# Nanobody design against phosphoribosylaminoimidazole synthetase

The target was phosphoribosylaminoimidazole synthetase from Polycladospora coralii, possibly a single domain of it.

Target sequence: MKVKCIKNKRYMFPRELVMQGNTLTTIFKGLCIDGVYNVYGMCLSGGEIKYLLHDKYAYAMWYYADLFEVIDHRLPSDWYHTFLGYRENSVSNVWGYKELIMHTNHFDDLVDLKEEALEIFHLRKKQMDHMYNRED

Starting nanobody (numbered sequentially, without an antibody scheme): QVQLAESGGGLVQPGGSLRLSCSASGGTRSIQTMGWYRQAPGKQRELVASIELFGDPDTNYADSVKGRFTISRDNVEKRVYLEMNNLKPEDTAVYYCNAYGQFRFYWGQGTQVTVSS

Here is the predicted structure of the unmutated complex.
């Protein structure tokens, strides 16, 4: 799946501010407006879909799906899915490459940008980038 | 878990200056953005300034503080500074350090800044 960034500002509802009747506007400077990004995974967190991207800073980062327009709807045929249950402030669903779903610590280690997790991510990124660039 | 520690608040006369400091500790590698928010009594919490920790130190400022406030970073220590110059009574608020790390916002406990003669 390929997405185009259409905005980098978003209203957010952090728990601490919602309890005070407040909201937050956040700017996601890791994204270029009109930039095109390949999607390497998806998750559902707090009722909102996020995409796993390789951002302008070359980090593996999760961004809210509503910042984008989908411009290529294809998903890799070898993606997996899991449901992790509904818990406060947690991810309930993940879609993506095998290690993201089936390796116990990989999701969290990738969020923390741990070196071993990044090595796995870059291998899978290379495979998915070849798939996204093919017309056959 | 990330923890944020603020310092540098206080009482200052109009036209004066203060420097706020915030340090992040714990699992800080994934912190993308740090910055400052403020909340005056009876008002919503608002962005004052933010700085990117990844790549170039891109900054963002509220219109009300542009030209008076400067945010800077020490990316090795995961620390940010807010230099506040030409302070006005309307800058009186609790100032909160903030960090964003993908799925979570982290907040400091806040430091009071009071601009009064």
């Amino acid at each position: 799946m390929k997405v185009k960034c259409i905005k980098n500002k978003r209203y957010m509802f952090p728990r601490e501010l919602v309890m005070q009747g407040n909201t937050l506007t956040t700017i996601f400077k890791g994204l270029c407006i009109d930039g095109v990004y390949n999607v390497y995974g998806m998750c559902l967190s707090g009722g909102e879909i996020k995409y796993l991207l390789h951002d302008k800073y070359a980090y593996a980062m999760w961004y809210y799906a509503d910042l984008f327009e989908v411009i290529d709807h294809r998903l890799p045929s070898d993606w997996y899915h899991t449901f992790l249950g509904y818990r406060e402030n947690s991810v309930s669903n993940v879609w993506g490459y095998k290690e993201l779903i089936m390796h116990t610590n990989h999701f969290d280690d990738l969020v923390d940008l741990k070196e071993e997790a990044l090595e796995i991510f870059h291998l899978r990124k290379k495979q998915m980038d070849h798939m996204y660039n093919r017309e056959d | 878990q990330v923890q944020l520690a603020e310092s540098g608040g206080g009482l200052v006369q109009p036209g004066g200056s203060l420097r706020l400091s915030c340090s992040a500790s714990g699992g800080t590698r994934s912190i993308q953005t740090m910055g400052w928010y403020r909340q005056a009594p009876g008002k919503q919490r608002e962005l004052v300034a933010s700085i990117e920790l990844f790549g170039d130190p891109d900054t963002n400022y509220a219109d009300s503080v542009k030209g008076r406030f400067t945010i800077s970073r020490d990316n090795v220590e995961k620390r940010v500074y807010l230099e506040m110059n030409n302070l006005k009574p309307e800058d009186t608020a609790v100032y909160y350090c903030n960090a964003y790390g993908q799925f979570r916002f982290y907040w400091g406990q806040g430091t009071q800044v009071t601009v009064s003669s």

All structures and binding effects here were inferred by computation, not observed in experiments.

## 1. Q102M

For Q102M, predicted binding was far lower than for the starting design, the first reference. In the binder's CDR3, Q102 had rested against target M61 and V111 and hydrogen-bonded to the backbone of target W62 and V111. The mutant gave no reliable pose. Methionine has a similar length but no amide, so losing those hydrogen bonds probably mattered.

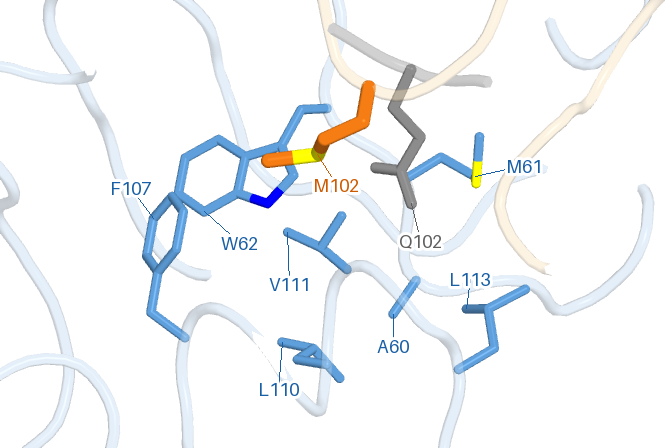
Q102M near target M61, W62 and V111, with the old side chain gray, the new one orange and target residues blue. These views use one predicted model apiece and draw its polar contacts as dashes; the text counts only contacts that most of the models share.

## 2. S30G

S30G was likely neutral for binding, relative to the reference. In CDR1, serine had leaned on target L113, whereas glycine only grazed target V111, D112 and L113. Elsewhere, binder Q44 and the Q102 backbone gained hydrogen bonds to target N22 and K50, respectively, while binder W107 left target L17. The serine side chain seemed dispensable.

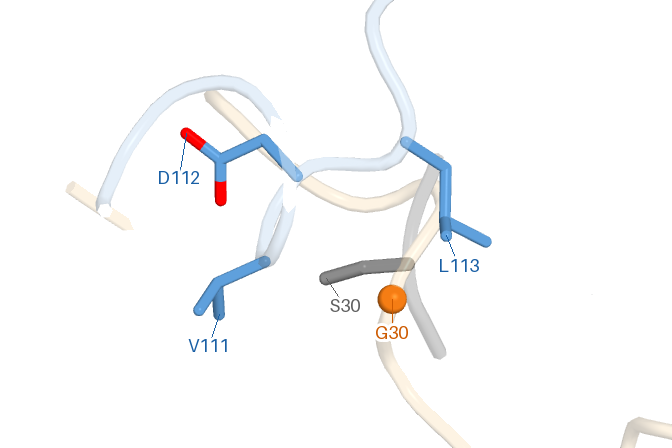
S30G beside target V111, D112 and L113.

## 3. R29W

With R29W, predicted affinity diminished against the reference. This CDR1 arginine had lain against target L113 and hydrogen-bonded to its backbone. The mutant could not be placed with confidence, perhaps because a rigid indole could not reproduce the reach of a flexible arginine.

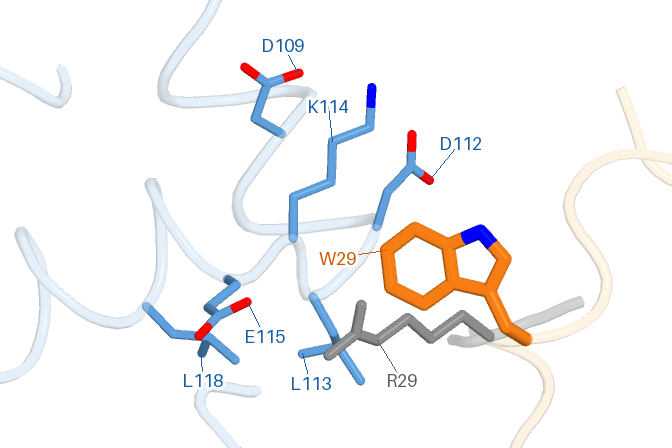
R29W near target D112, L113, K114 and E115.

## 4. T28S

T28S was best read as a neutral replacement for predicted binding. Neither side chain at this CDR1 position touched the target steadily, so a methyl group probably counted for little. The backbone bond from binder Q102 to target K50 appeared again, and binder S30 slipped off target L113.

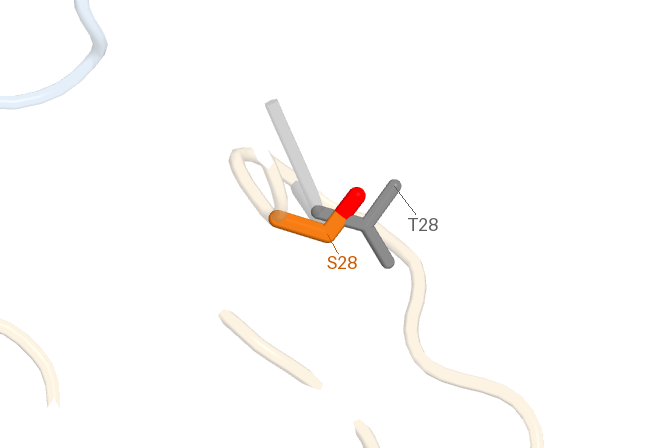
T28S, with no target residue close enough to draw.

## 5. G101N

For G101N, predicted binding held steady. The CDR3 glycine had no lasting target contact, and asparagine only brushed target V111. Neighbouring binder Q102 added packing against target W62 and its bond to K50, while binder S30 lost target L113. The loop apparently had room for this side chain but little use for it.

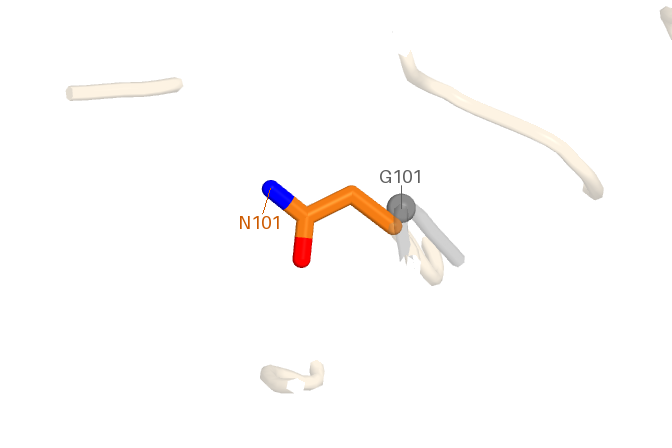
G101N, with no target residue close enough to draw.

## 6. E52Q

E52Q was likely to leave binding unchanged. In CDR2, glutamate had rested on target K29, whereas glutamine lay against target Y57, which binder F54 no longer touched. Binder R29 and Y37 gained hydrogen bonds to the backbone of target D112 and T25, respectively. Despite the nearby lysine, a negative charge at position 52 seemed unnecessary.

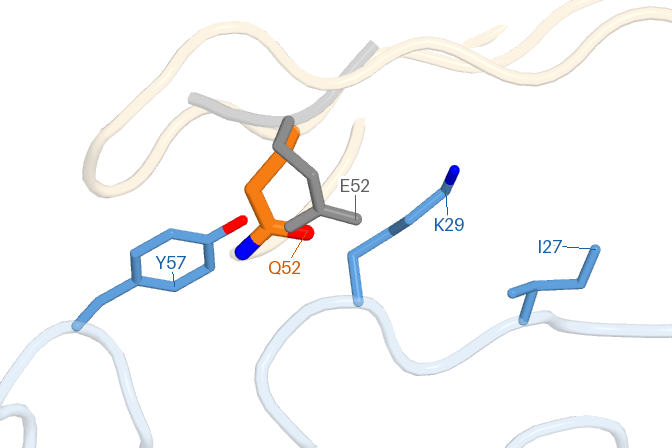
E52Q near target I27, K29 and Y57.

## 7. E52I

With E52I, predicted affinity was retained. Isoleucine sat against target K29, as glutamate had. Lysine has a long hydrocarbon stem beneath its charged tip, which may explain why a nonpolar partner served equally well.

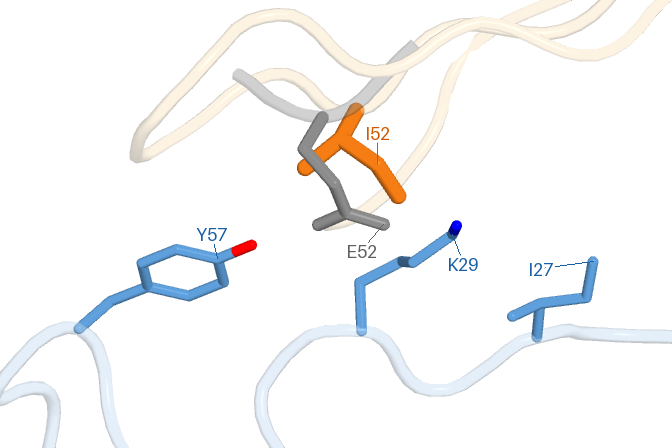
E52I near target I27, K29 and Y57.

## 8. T59Q

T59Q amounted to a neutral replacement for predicted binding. This CDR2 position had no steady target contact before or after. Binder Q102 again bonded to target K50 and binder S30 left target L113. Recurring across unrelated neutral mutants, these shifts probably said little about any particular replacement.

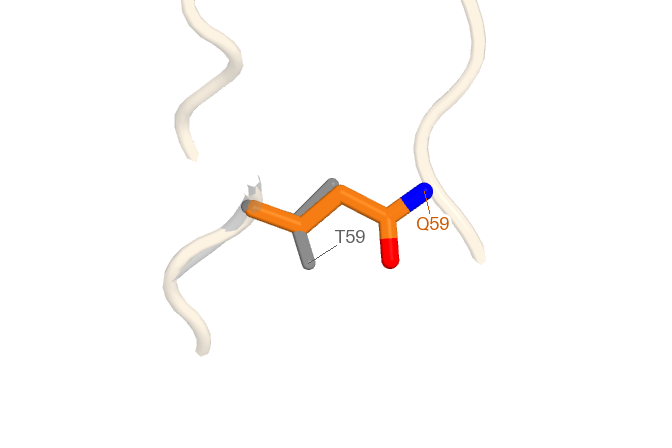
T59Q, with the old binder laid onto the new pose and no target residue close enough to draw.

## 9. Q102W

For Q102W, predicted binding was far lower, and no dependable pose emerged. Tryptophan is much bulkier than glutamine and lacks the amide that could pair with the backbone of target W62 and V111. Together with Q102M, this suggested that the site needed polar complementarity more than hydrophobic bulk.

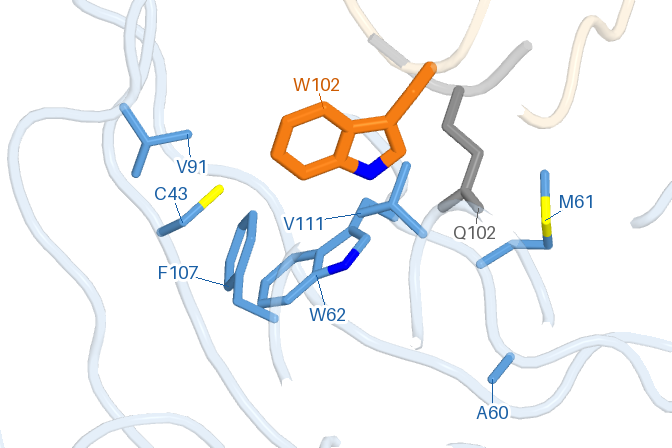
Q102W near target M61, W62, F107 and V111.

## 10. F54L, D58T and F105D

Together, F54L, D58T and F105D were likely detrimental to binding. In CDR2, F54 had covered target Y57, Y59 and M61, and D58 had touched target K29. In CDR3, F105 had lain on target M12, P14 and L24. The mutant had no trustworthy pose. Putting aspartate on that nonpolar patch was a plausible cause, but no replacement was tested alone.

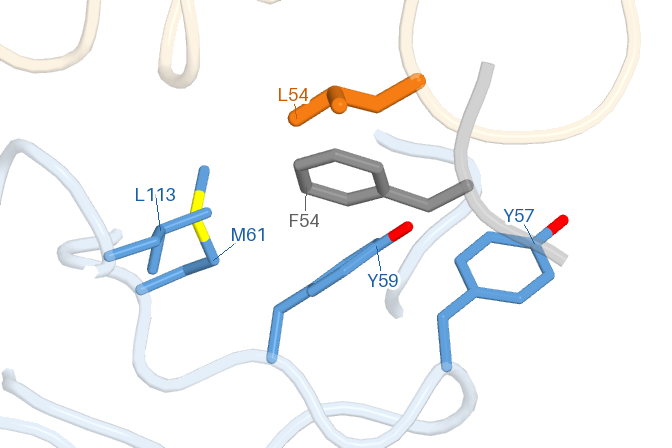
F54L near target Y57, Y59, M61 and L113.

## 11. G27R, F54L and N98G

With G27R, F54L and N98G, predicted affinity improved, and this mutant became the reference. In CDR1, G27 had made no steady contact, whereas arginine hydrogen-bonded to the backbone of D108 in an acidic target helix. Binder L54 kept target Y59 and M61 and traded Y57 for L113. Position 98, in CDR3, still had no lasting contact. Binder R29 lost its packing on target L113, and binder W107 its packing on target L17.

Credit could not be divided among the replacements. Still, F54L was evidently tolerated here, which cast suspicion on its partners in the previous mutant.

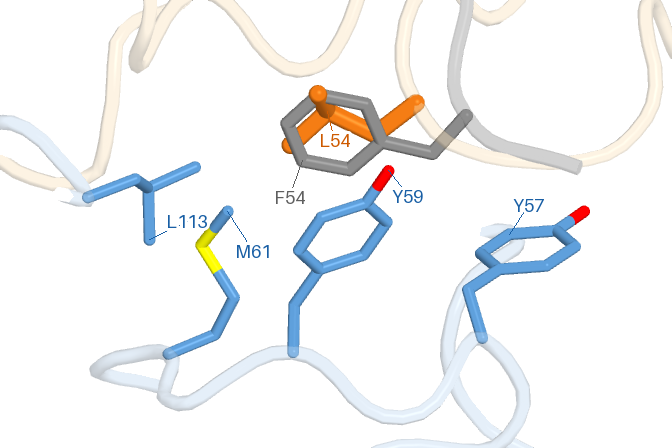
F54L near target Y57, Y59, M61 and L113.

## 12. S30G

On the new reference, S30G was a predicted upgrade to binding and was carried forward. Serine and glycine alike only skimmed target M61, V111, D112 and L113, so the differences lay nearby. Binder R27 gained a salt bridge with target D109, though it also approached the like-charged K114. Binder R29 exchanged its hydrogen bond to the target L113 backbone for one from its own backbone to target D112.

Glycine may have let CDR1 settle against the acidic helix. The same replacement had been neutral before R27 was present, so its value seemed to depend on context.

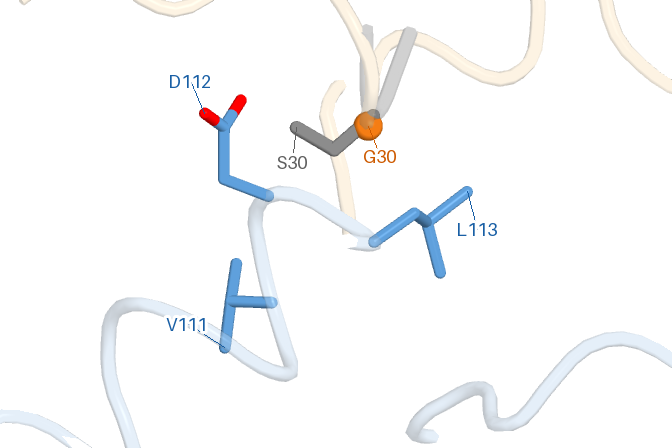
S30G beside target V111, D112 and L113.

## 13. Q32L

For Q32L, predicted binding was lower. Leucine at this CDR1 position still met target M61, as glutamine had, but the pose shifted. The binder's G30 backbone gained a hydrogen bond to target D112, while binder Y37, Y100 and F105 lost their packing on target L24, F28 and M12, respectively. The branched side chain may have nudged the binder away from that hydrophobic surface.

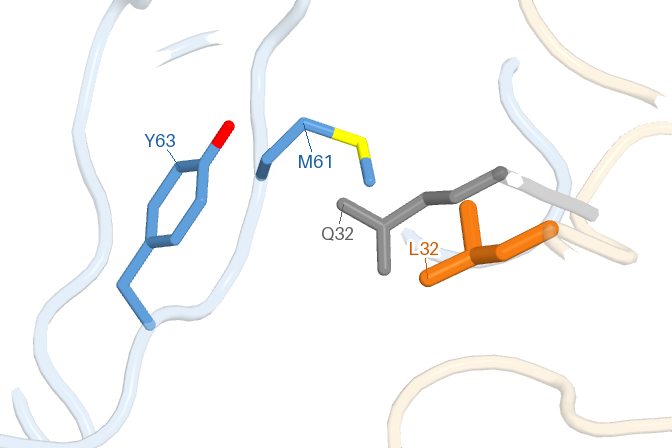
Q32L near target M61 and Y63.

## 14. F103E

F103E was likely very detrimental to binding, and the mutant had no credible pose. In CDR3, the phenylalanine had filled a site lined by target C43, S45, K50, W62, V91, F107 and V111. Burying a carboxylate among mostly uncharged residues is costly, and target K50 apparently could not make up for that or for the missing ring.

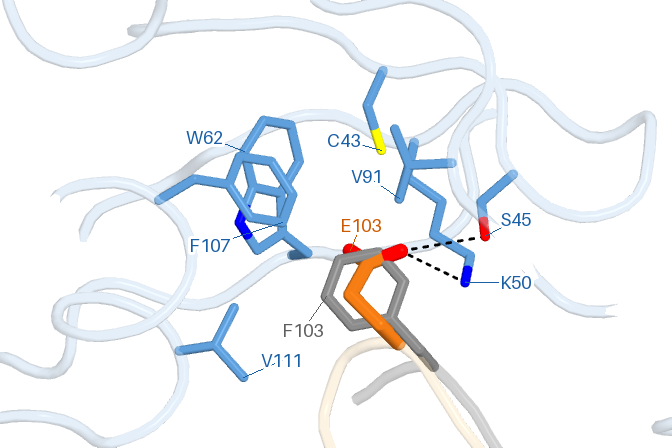
F103E among target C43, S45, K50, W62, V91, F107 and V111.

## 15. L54A

With L54A, predicted affinity fell far below the reference. Leucine had spanned target Y59, M61 and L113, whereas alanine reached nothing steadily. Binder R29 also lost its backbone bond to target D112, and binder F105 left target M12. Since phenylalanine and leucine had both engaged this patch, a methyl group was probably too small.

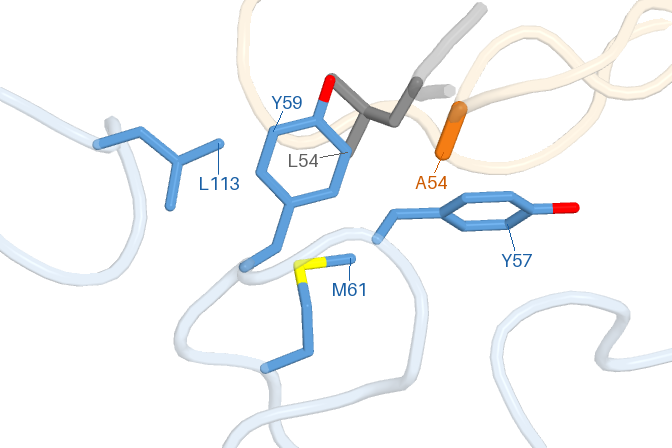
L54A near target Y57, Y59, M61 and L113.

## 16. E52Y

E52Y was a predicted upgrade to binding, and the mutant became the reference. Tyrosine kept glutamate's contact with target K29, added packing on target Y57 and hydrogen-bonded to the backbone of target G30. Binder D56 also settled against target Y57, binder Y100 hydrogen-bonded to target Y64, and binder Q102 packed against target W62.

Glutamine and isoleucine, both neutral on the starting design, had each packed against only Y57 or K29. A broad ring tipped with a hydroxyl could apparently join both and reach the backbone too.

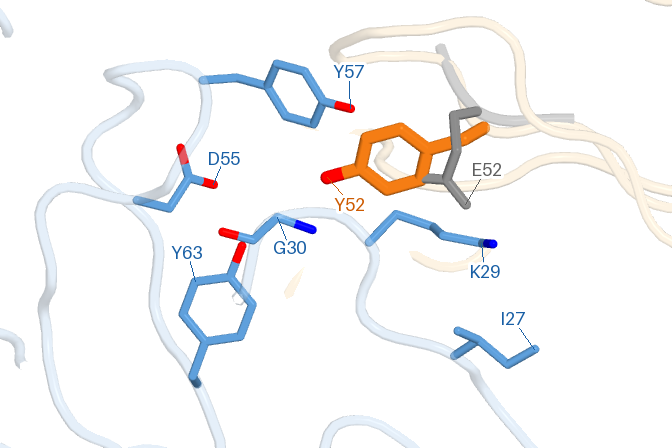
E52Y near target K29, G30 and Y57.

## 17. G30S

For G30S, predicted binding was steady, so the reference kept glycine. The restored binder serine leaned on target L113 and hydrogen-bonded to the backbone of target V111, where glycine had made only glancing contact. However, binder R27 lost its salt bridge with target D109, along with its proximity to K114, and binder R29 lost its backbone bond to target D112. These changes seemed to cancel, so glycine's earlier advantage was not general.

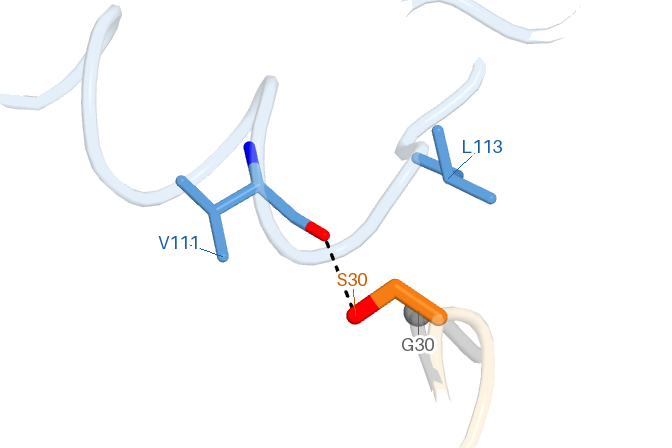
G30S beside target V111 and L113.

## 18. G30L

G30L was likely very detrimental to binding. Unlike glycine, leucine packed against target V111. Binder R27, however, lost its hydrogen bond to the target D108 backbone, its salt bridge with D109 and its packing on D112, forming a salt bridge with D112 instead. Given that glycine and serine both fitted, leucine's bulk probably displaced CDR1 from its position along the helix.

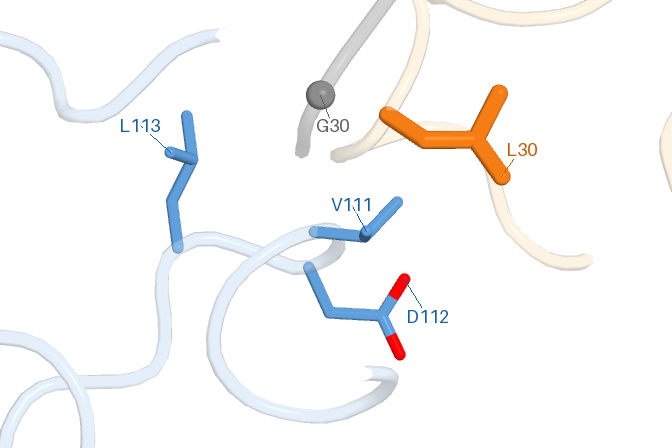
G30L beside target V111, D112 and L113.

## What the predictions favor

The best design overall was the sixteenth mutant, carrying G27R, S30G, E52Y, F54L and N98G. Its modelled interface was confident, and its predicted binding was far better than that of the starting design.

Final nanobody: QVQLAESGGGLVQPGGSLRLSCSASGRTRGIQTMGWYRQAPGKQRELVASIYLLGDPDTNYADSVKGRFTISRDNVEKRVYLEMNNLKPEDTAVYYCGAYGQFRFYWGQGTQVTVSS

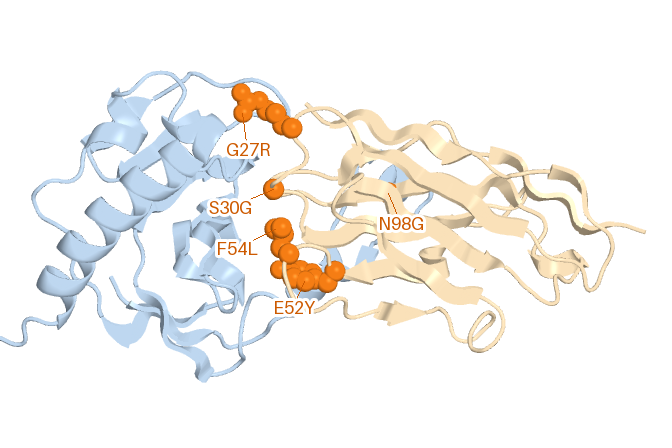
The final complex, with the target pale blue, the binder pale orange and side chains that differ from the start as orange spheres.

In CDR3, the predictions favored the amide of Q102 against the target backbone at W62 and V111, and the ring of F103 in the neighbouring, largely nonpolar site. Binder Y100 and F105 covered the hydrophobic surface around target M12, L24 and F28, although neither was replaced alone.

In CDR2, they favored tyrosine at position 52, joining target K29, G30 and Y57, and a substantial hydrophobic side chain at 54, against target Y59 and M61. In CDR1, they favored R29, Q32 and a small residue at 30. Arginine at 27 complemented the target's acidic helix, though its own contribution was never isolated. Binder positions 28, 59 and 101 tolerated the replacements tried, without benefit.

The predictions argued against hydrophobic replacements for Q102, a negative charge at 103, alanine at 54, tryptophan at 29 and leucine at 30 or 32. This target appeared to reward filled hydrophobic patches, provided the binder kept its hydrogen bonds to the target backbone and left CDR1 uncrowded.